The target is a bacterial YCII-related domain-containing protein.

Target sequence: MAYVYLMDNKKALNLETVKKHVQYLKKLDDLGKLVLCGPFTDYDGGMVILECKNIEEARAIAESDPFIKEGYKTFELRTLGIANKENNYGL

Starting minibinder: SANRPKGDSGAHFRRLRRVLTGAVETGEKADIDSFEVPDGITLRRVVDFLRANFPDLRELLDLIEALFSSDDPAERERLKDDALLLFYWM

Every structure and every change in binding here is predicted, not measured.

Problem. The first step changes the binder's alanine 2 to glutamine and aspartate 82 to threonine. Ala2 grazes target Asn9; Asp82, in helix 4, rests on target Leu15 and salt-bridges Lys19. Does this raise, lower or preserve predicted binding?

Solution. It lowers it sharply. Gln2 brushes target Asp44, while Thr82 keeps Leu15 but loses the salt bridge, the likelier cost. The starting design remains the current lead.

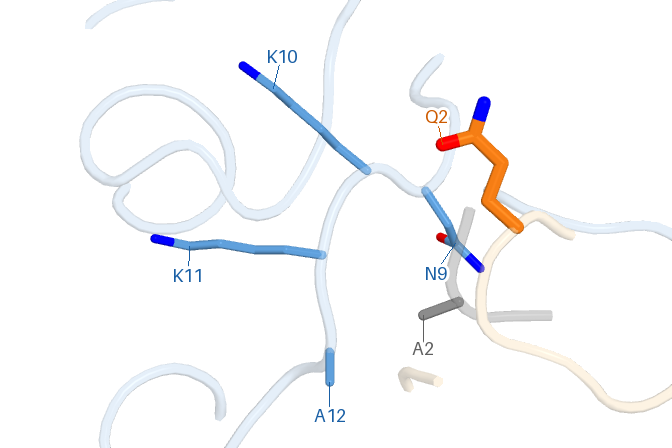
Alanine 2 to glutamine near target Asn9, Lys10, Lys11 and Ala12, with the old side chain gray, the new orange and the target blue. The close-ups each come from a single predicted structure, whose polar contacts are dashed; the text counts only contacts that most of the models share.

Problem. Change leucine 63 to serine and leucine 86 to lysine. Leu63, in helix 3, grazes target Leu15; Leu86, in helix 4, lies against target Asn14 and Leu15. Is the predicted binding stronger or weaker?

Solution. Much weaker, with no reliable placement on the target. Polar replacements probably suit the greasy surroundings of Leu15 poorly.

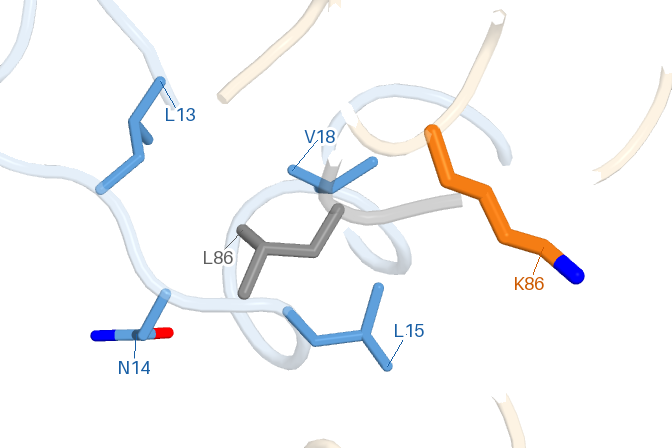
Leucine 86 to lysine, with target Leu13, Asn14, Leu15 and Val18.

Problem. Change arginine 4 to glutamate and tyrosine 88 to methionine. Arg4, in the N-terminal loop, skims target Phe40, Thr41 and Asp44; Tyr88, in helix 4, covers target Pro39. Is this variant predicted to bind more strongly?

Solution. No, it appears comparable, and is not kept. Glu4 makes no lasting contact, Met88 still covers Pro39, and the binder's Trp89 backbone gains a hydrogen bond to target Lys73. Pro39 apparently accepts a nonaromatic partner.

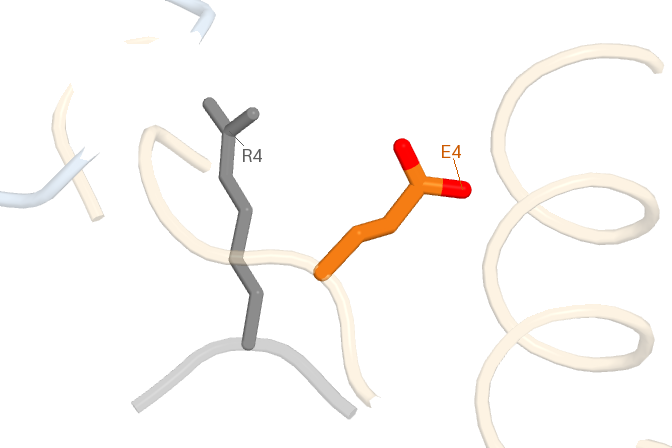
Arginine 4 to glutamate, with the old binder overlaid on the new pose and no target residue near enough to draw.

Problem. Change glutamate 59 to leucine and tyrosine 88 to tryptophan. Glu59, in helix 3, meets target Asn14 and Leu15, hydrogen-bonding to the latter's backbone; Tyr88 covers target Pro39. Does this reduce predicted affinity?

Solution. Yes, it reduces it. Trp88 retains Pro39, but Leu59 holds only Asn14, and the binder's Leu86 leaves Leu15. Leucine's side chain cannot hydrogen-bond, a plausible cause.

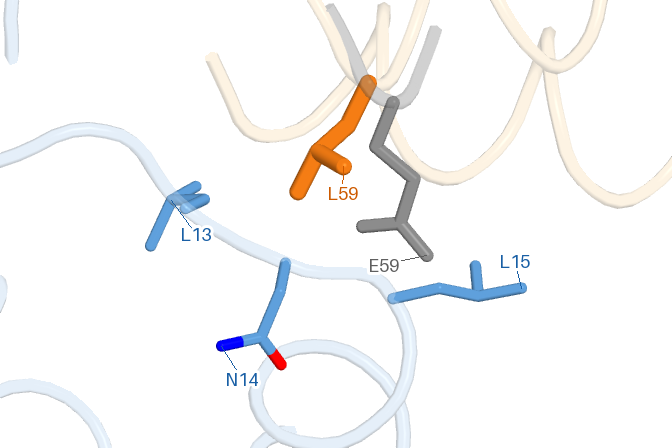
Glutamate 59 to leucine, with target Leu13, Asn14 and Leu15.

Problem. Change phenylalanine 49 to histidine and tyrosine 88 to phenylalanine. Phe49, in helix 2, has no persistent target contact; Tyr88 covers target Pro39. Does this compromise predicted binding?

Solution. No, it is an improvement, and this variant becomes the current lead. His49 stays off the interface and Phe88 still covers Pro39. The hydroxyl seems dispensable, but the contacts neither explain the gain nor assign it to either change.

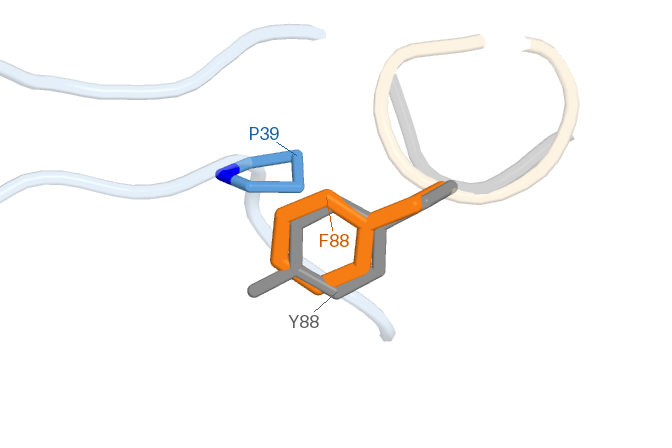
Tyrosine 88 to phenylalanine, with target Pro39.

Problem. Change glutamate 59 to tyrosine, phenylalanine 88 to tryptophan and tryptophan 89 to isoleucine. Glu59 bonds to the target's Leu15 backbone and Phe88 covers Pro39. Trp89, in helix 4, nestles among target Val18, His21, Leu25, Gly38, Pro39 and Phe67. Does predicted binding rise, fall or hold?

Solution. It falls steeply, and no dependable pose emerges. Isoleucine is probably too small for that largely hydrophobic pocket, though the other changes may contribute.

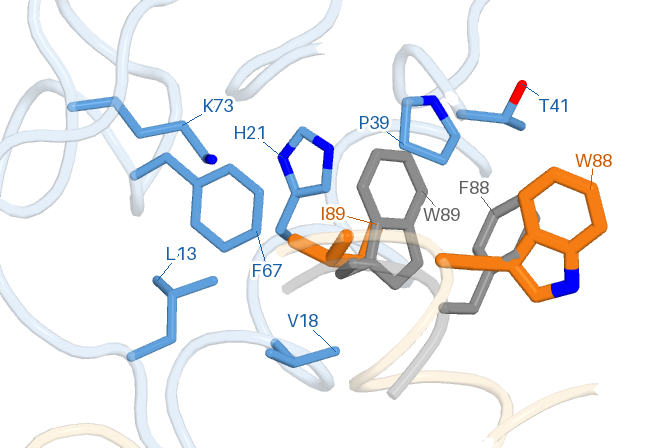
Tryptophan 89 to isoleucine and phenylalanine 88 to tryptophan, with target residues including Val18, His21, Pro39 and Phe67.

Problem. Change leucine 85 to glutamate and leucine 86 to proline, both in helix 4. Leu85 leans on target Val18 and Lys19, Leu86 on target Leu13, Asn14 and Leu15. Is this a stronger or weaker binder in the prediction?

Solution. Far weaker, with its position on the target uncertain. Proline likely disrupts the helix, while glutamate puts charge against nonpolar Val18.

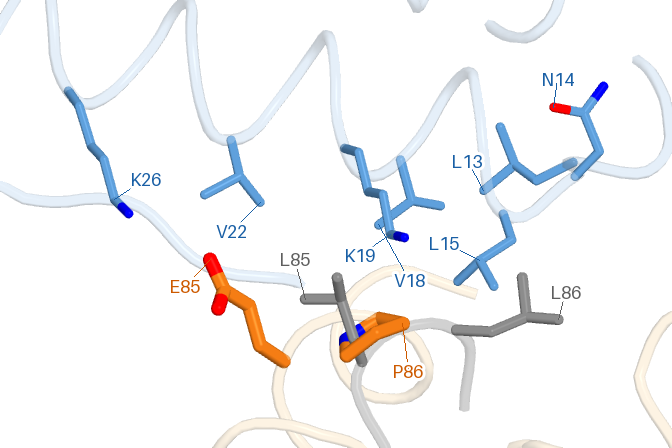
Leucine 86 to proline and leucine 85 to glutamate, with target residues including Leu15, Val18 and Lys19.

Problem. Change arginine 4 to histidine, phenylalanine 88 to glutamine and tryptophan 89 to aspartate. In the current lead, Arg4 salt-bridges target Asp44 and hydrogen-bonds to the Phe40 and Tyr43 backbones. Phe88 covers target Pro39, and Trp89 fills the pocket. Is tighter binding predicted?

Solution. No, it appears much weaker. His4 hydrogen-bonds to Asp44 and Gln88 keeps Pro39, but within the pocket Asp89 reaches only Val18 and Phe67. A small, charged side chain presumably fits badly there.

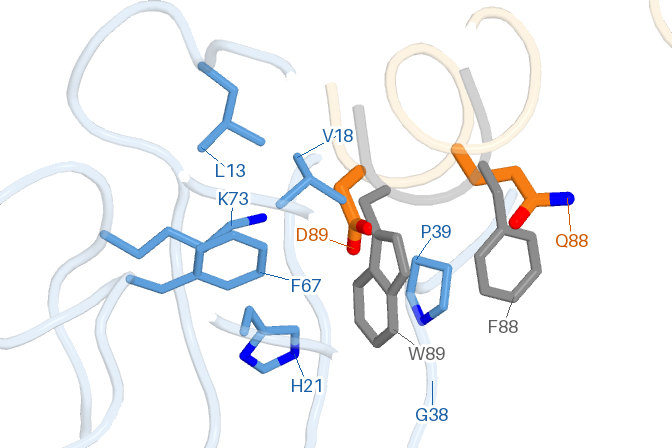
Tryptophan 89 to aspartate and phenylalanine 88 to glutamine, with target residues including Val18, His21, Pro39 and Phe67.

Problem. Change arginine 4 to methionine and glutamate 59 to aspartate. Arg4 bonds to target Phe40, Tyr43 and Asp44, and Glu59 to the target's Leu15 backbone. Does this reduce computed affinity?

Solution. Yes, it does. Met4 has no stable contact, and Asp59 merely grazes Asn14. Since an earlier step tolerates losing Arg4, the likelier explanation is that aspartate, despite keeping the charge, is too short to reach Leu15.

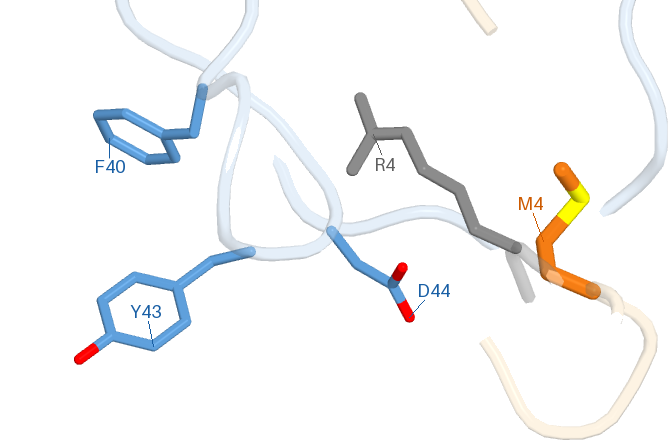
Arginine 4 to methionine, with target Phe40, Tyr43 and Asp44.

Problem. Change asparagine 3 to histidine and methionine 90 to phenylalanine, in the terminal loops. Asn3 brushes target Asp44; Met90 brushes target Asn9 and Leu13. Does modelled binding suffer?

Solution. No, it about matches the current lead, which stays. His3 presses against Asp44 and hydrogen-bonds to it, while Phe90 skims Asn9, Leu13 and Lys73. These peripheral contacts seem to add little.

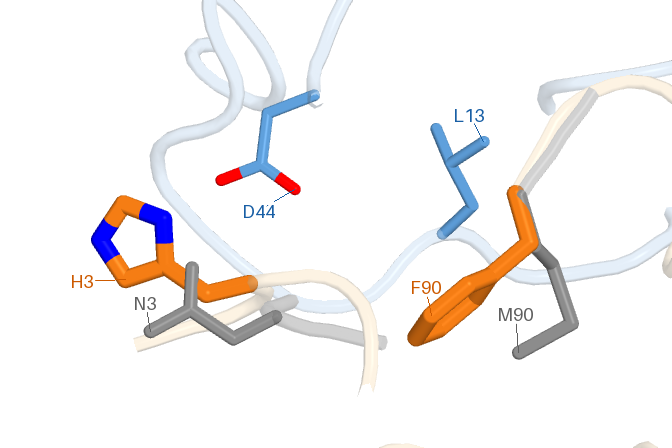
Methionine 90 to phenylalanine and asparagine 3 to histidine, with target Leu13 and Asp44.

Problem. Change asparagine 3 to histidine, glutamate 59 to leucine and aspartate 82 to leucine. Asn3 brushes target Asp44, Glu59 bonds to the Leu15 backbone, and Asp82 pairs with Lys19. Does this raise, lower or preserve expected binding?

Solution. It lowers it greatly. His3 again bonds to Asp44, but Leu59 only skims target residues 13 to 15, and Leu82 touches just Leu15. Losing the backbone hydrogen bond and the salt bridge together probably explains the drop.

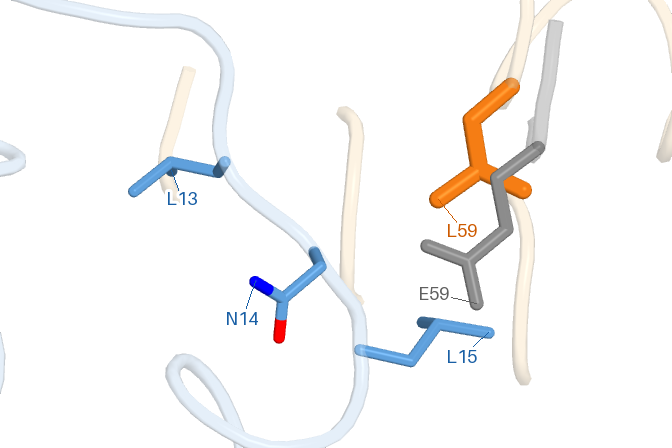
Glutamate 59 to leucine, with target Leu13, Asn14 and Leu15.

Problem. Change alanine 2 to leucine and glutamate 25 to alanine, both in loops. Ala2 now sits against target Asn9 and Lys11; Glu25 has no regular target partner. Is the modelled binding stronger or weaker?

Solution. Neither; it is about on par, and the current lead stays. Leu2 only grazes target Asp44 and Ala25 remains off the interface, suggesting that Ala2's contacts are expendable.

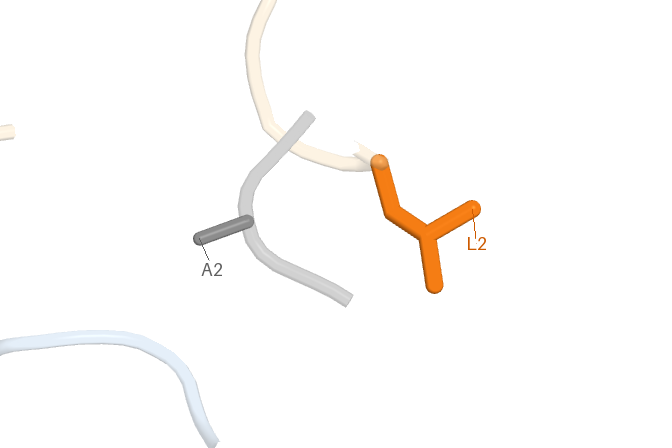
Alanine 2 to leucine, with the old binder overlaid on the new pose and no target residue near enough to draw.

Problem. Change glutamate 59 to leucine and tryptophan 89 to phenylalanine. Glu59 bonds to the target's Leu15 backbone, and Trp89 fills the pocket. Is this variant predicted to bind more strongly?

Solution. No, it appears far weaker. Leu59 lacks the hydrogen bond, and the binder's Leu86 leaves Asn14 and Leu15. Phe89 gains target Val22 but loses Leu25 and Gly38. The drop exceeds that of Leu59 with Trp88, hinting that the smaller ring underfills the pocket.

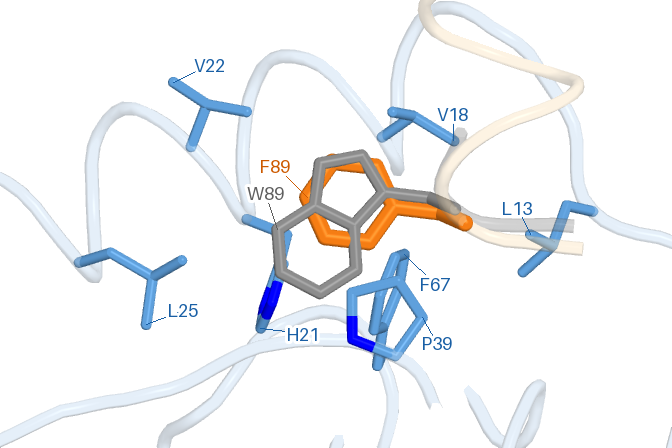
Tryptophan 89 to phenylalanine, with target residues including Val18, His21, Val22, Leu25, Pro39 and Phe67.

Problem. Change arginine 14 to glutamate in helix 1, threonine 42 to alanine in a loop, and leucine 67 to isoleucine in helix 3. None touches the target consistently. Does this reduce predicted affinity?

Solution. No, it raises it, and this variant becomes the current lead. The new residues also stay off the interface, while the binder's Asn3 gains hydrogen bonds to target Asn9 and Asp44. The effect may be indirect, and no single change can be credited.

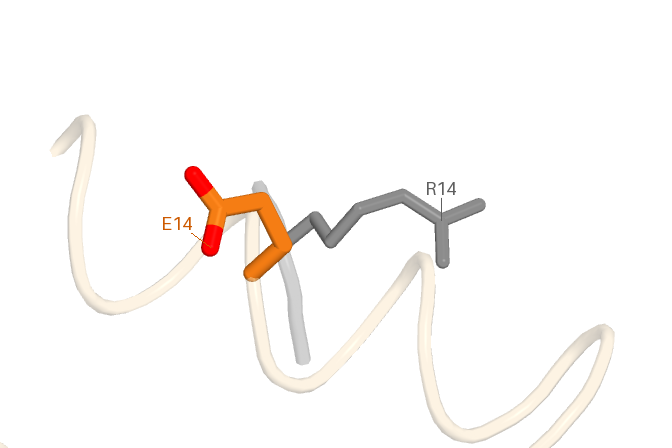
Arginine 14 to glutamate, with no target residue near enough to draw.

Problem. Change asparagine 3 to lysine, leucine 85 to glutamate and methionine 90 to tyrosine. Asn3 bonds to target Asn9 and Asp44, Leu85 leans on Val18 and Lys19, and Met90 brushes Asn9 and Leu13. Does this compromise predicted binding?

Solution. Yes, it compromises it. Glu85 meets Val18 and Val22 and salt-bridges Lys19, and Tyr90 touches what methionine did. However, Lys3 loses the hydrogen bonds, and the binder's Lys6 loses its salt bridge to Asp44. Those losses, or charge beside the valines, may outweigh the new pairing.

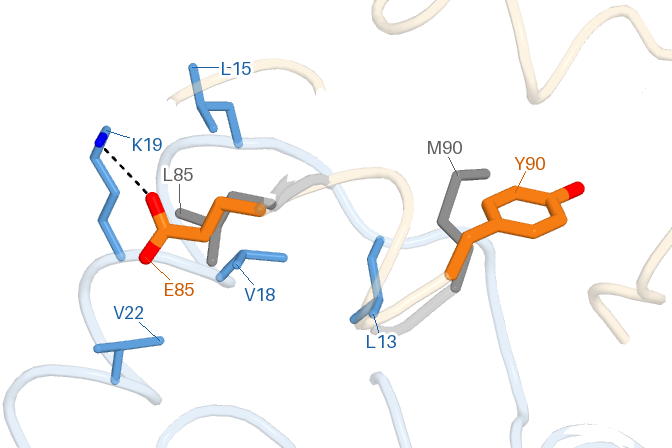
Leucine 85 to glutamate and methionine 90 to tyrosine, with target Leu13, Leu15, Val18, Lys19 and Val22.

Problem. Change alanine 2 to glutamine, leucine 85 to aspartate and leucine 86 to isoleucine. Ala2 lies along target residues 9 to 11, Leu85 on Val18 and Lys19, and Leu86 on residues 13 to 15. Does computed binding rise, fall or hold?

Solution. It falls sharply. Gln2 grazes target Asp44, Asp85 just reaches Val18, Ile86 keeps only Leu15, and the binder's Asn3 loses its hydrogen bonds. Poorer packing by helix 4 is a likely cause.

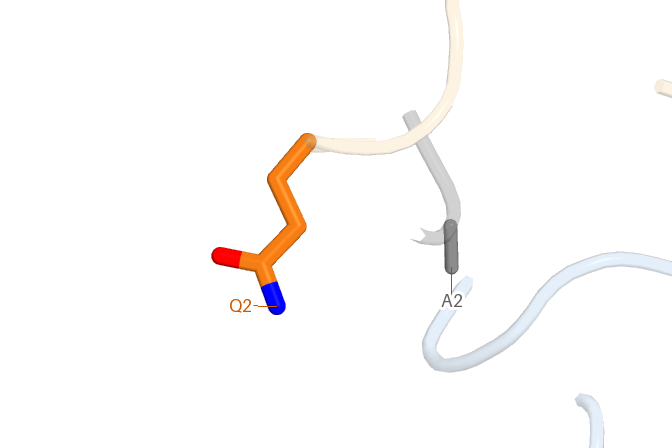
Alanine 2 to glutamine, with the old binder overlaid on the new pose and no target residue near enough to draw.

The best design carries Glu14, Ala42, His49, Ile67 and Phe88. It is predicted to bind far better than the start, with a confidently modelled interface.

Final sequence: SANRPKGDSGAHFERLRRVLTGAVETGEKADIDSFEVPDGIALRRVVDHLRANFPDLRELLDLIEAIFSSDDPAERERLKDDALLLFFWM

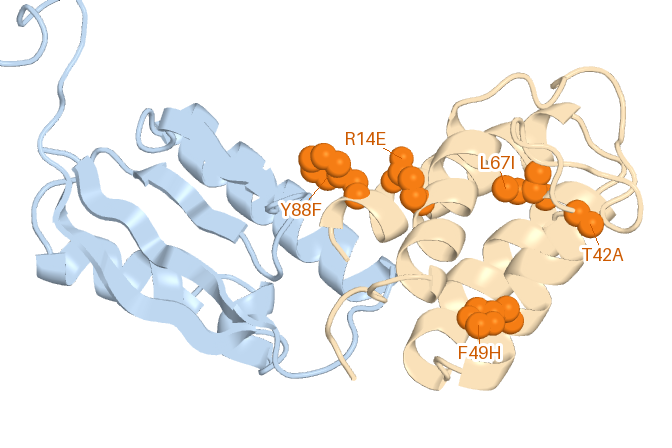
The final complex, target pale blue and binder pale orange, with side chains that differ from the start as orange spheres.

What does this target want? The predictions favor a large aromatic, Trp89, in the pocket formed by target Val18, His21, Leu25, Gly38, Pro39 and Phe67. Beside it, they favor leucines at binder positions 85 and 86 against the target's Leu13 to Lys19 stretch, and a nonpolar side chain such as Phe88 over Pro39. They also favor two polar anchors: Glu59, long enough to reach the target's Leu15 backbone, and Asp82, paired with Lys19.

The binder's termini appear more forgiving, though in the best design Asn3 and Lys6 engage target Asp44. Although changes always come in combination, the predictions argue against shrinking Trp89, placing an acid at 85, replacing Leu86, shortening Glu59, or removing either anchor's charge.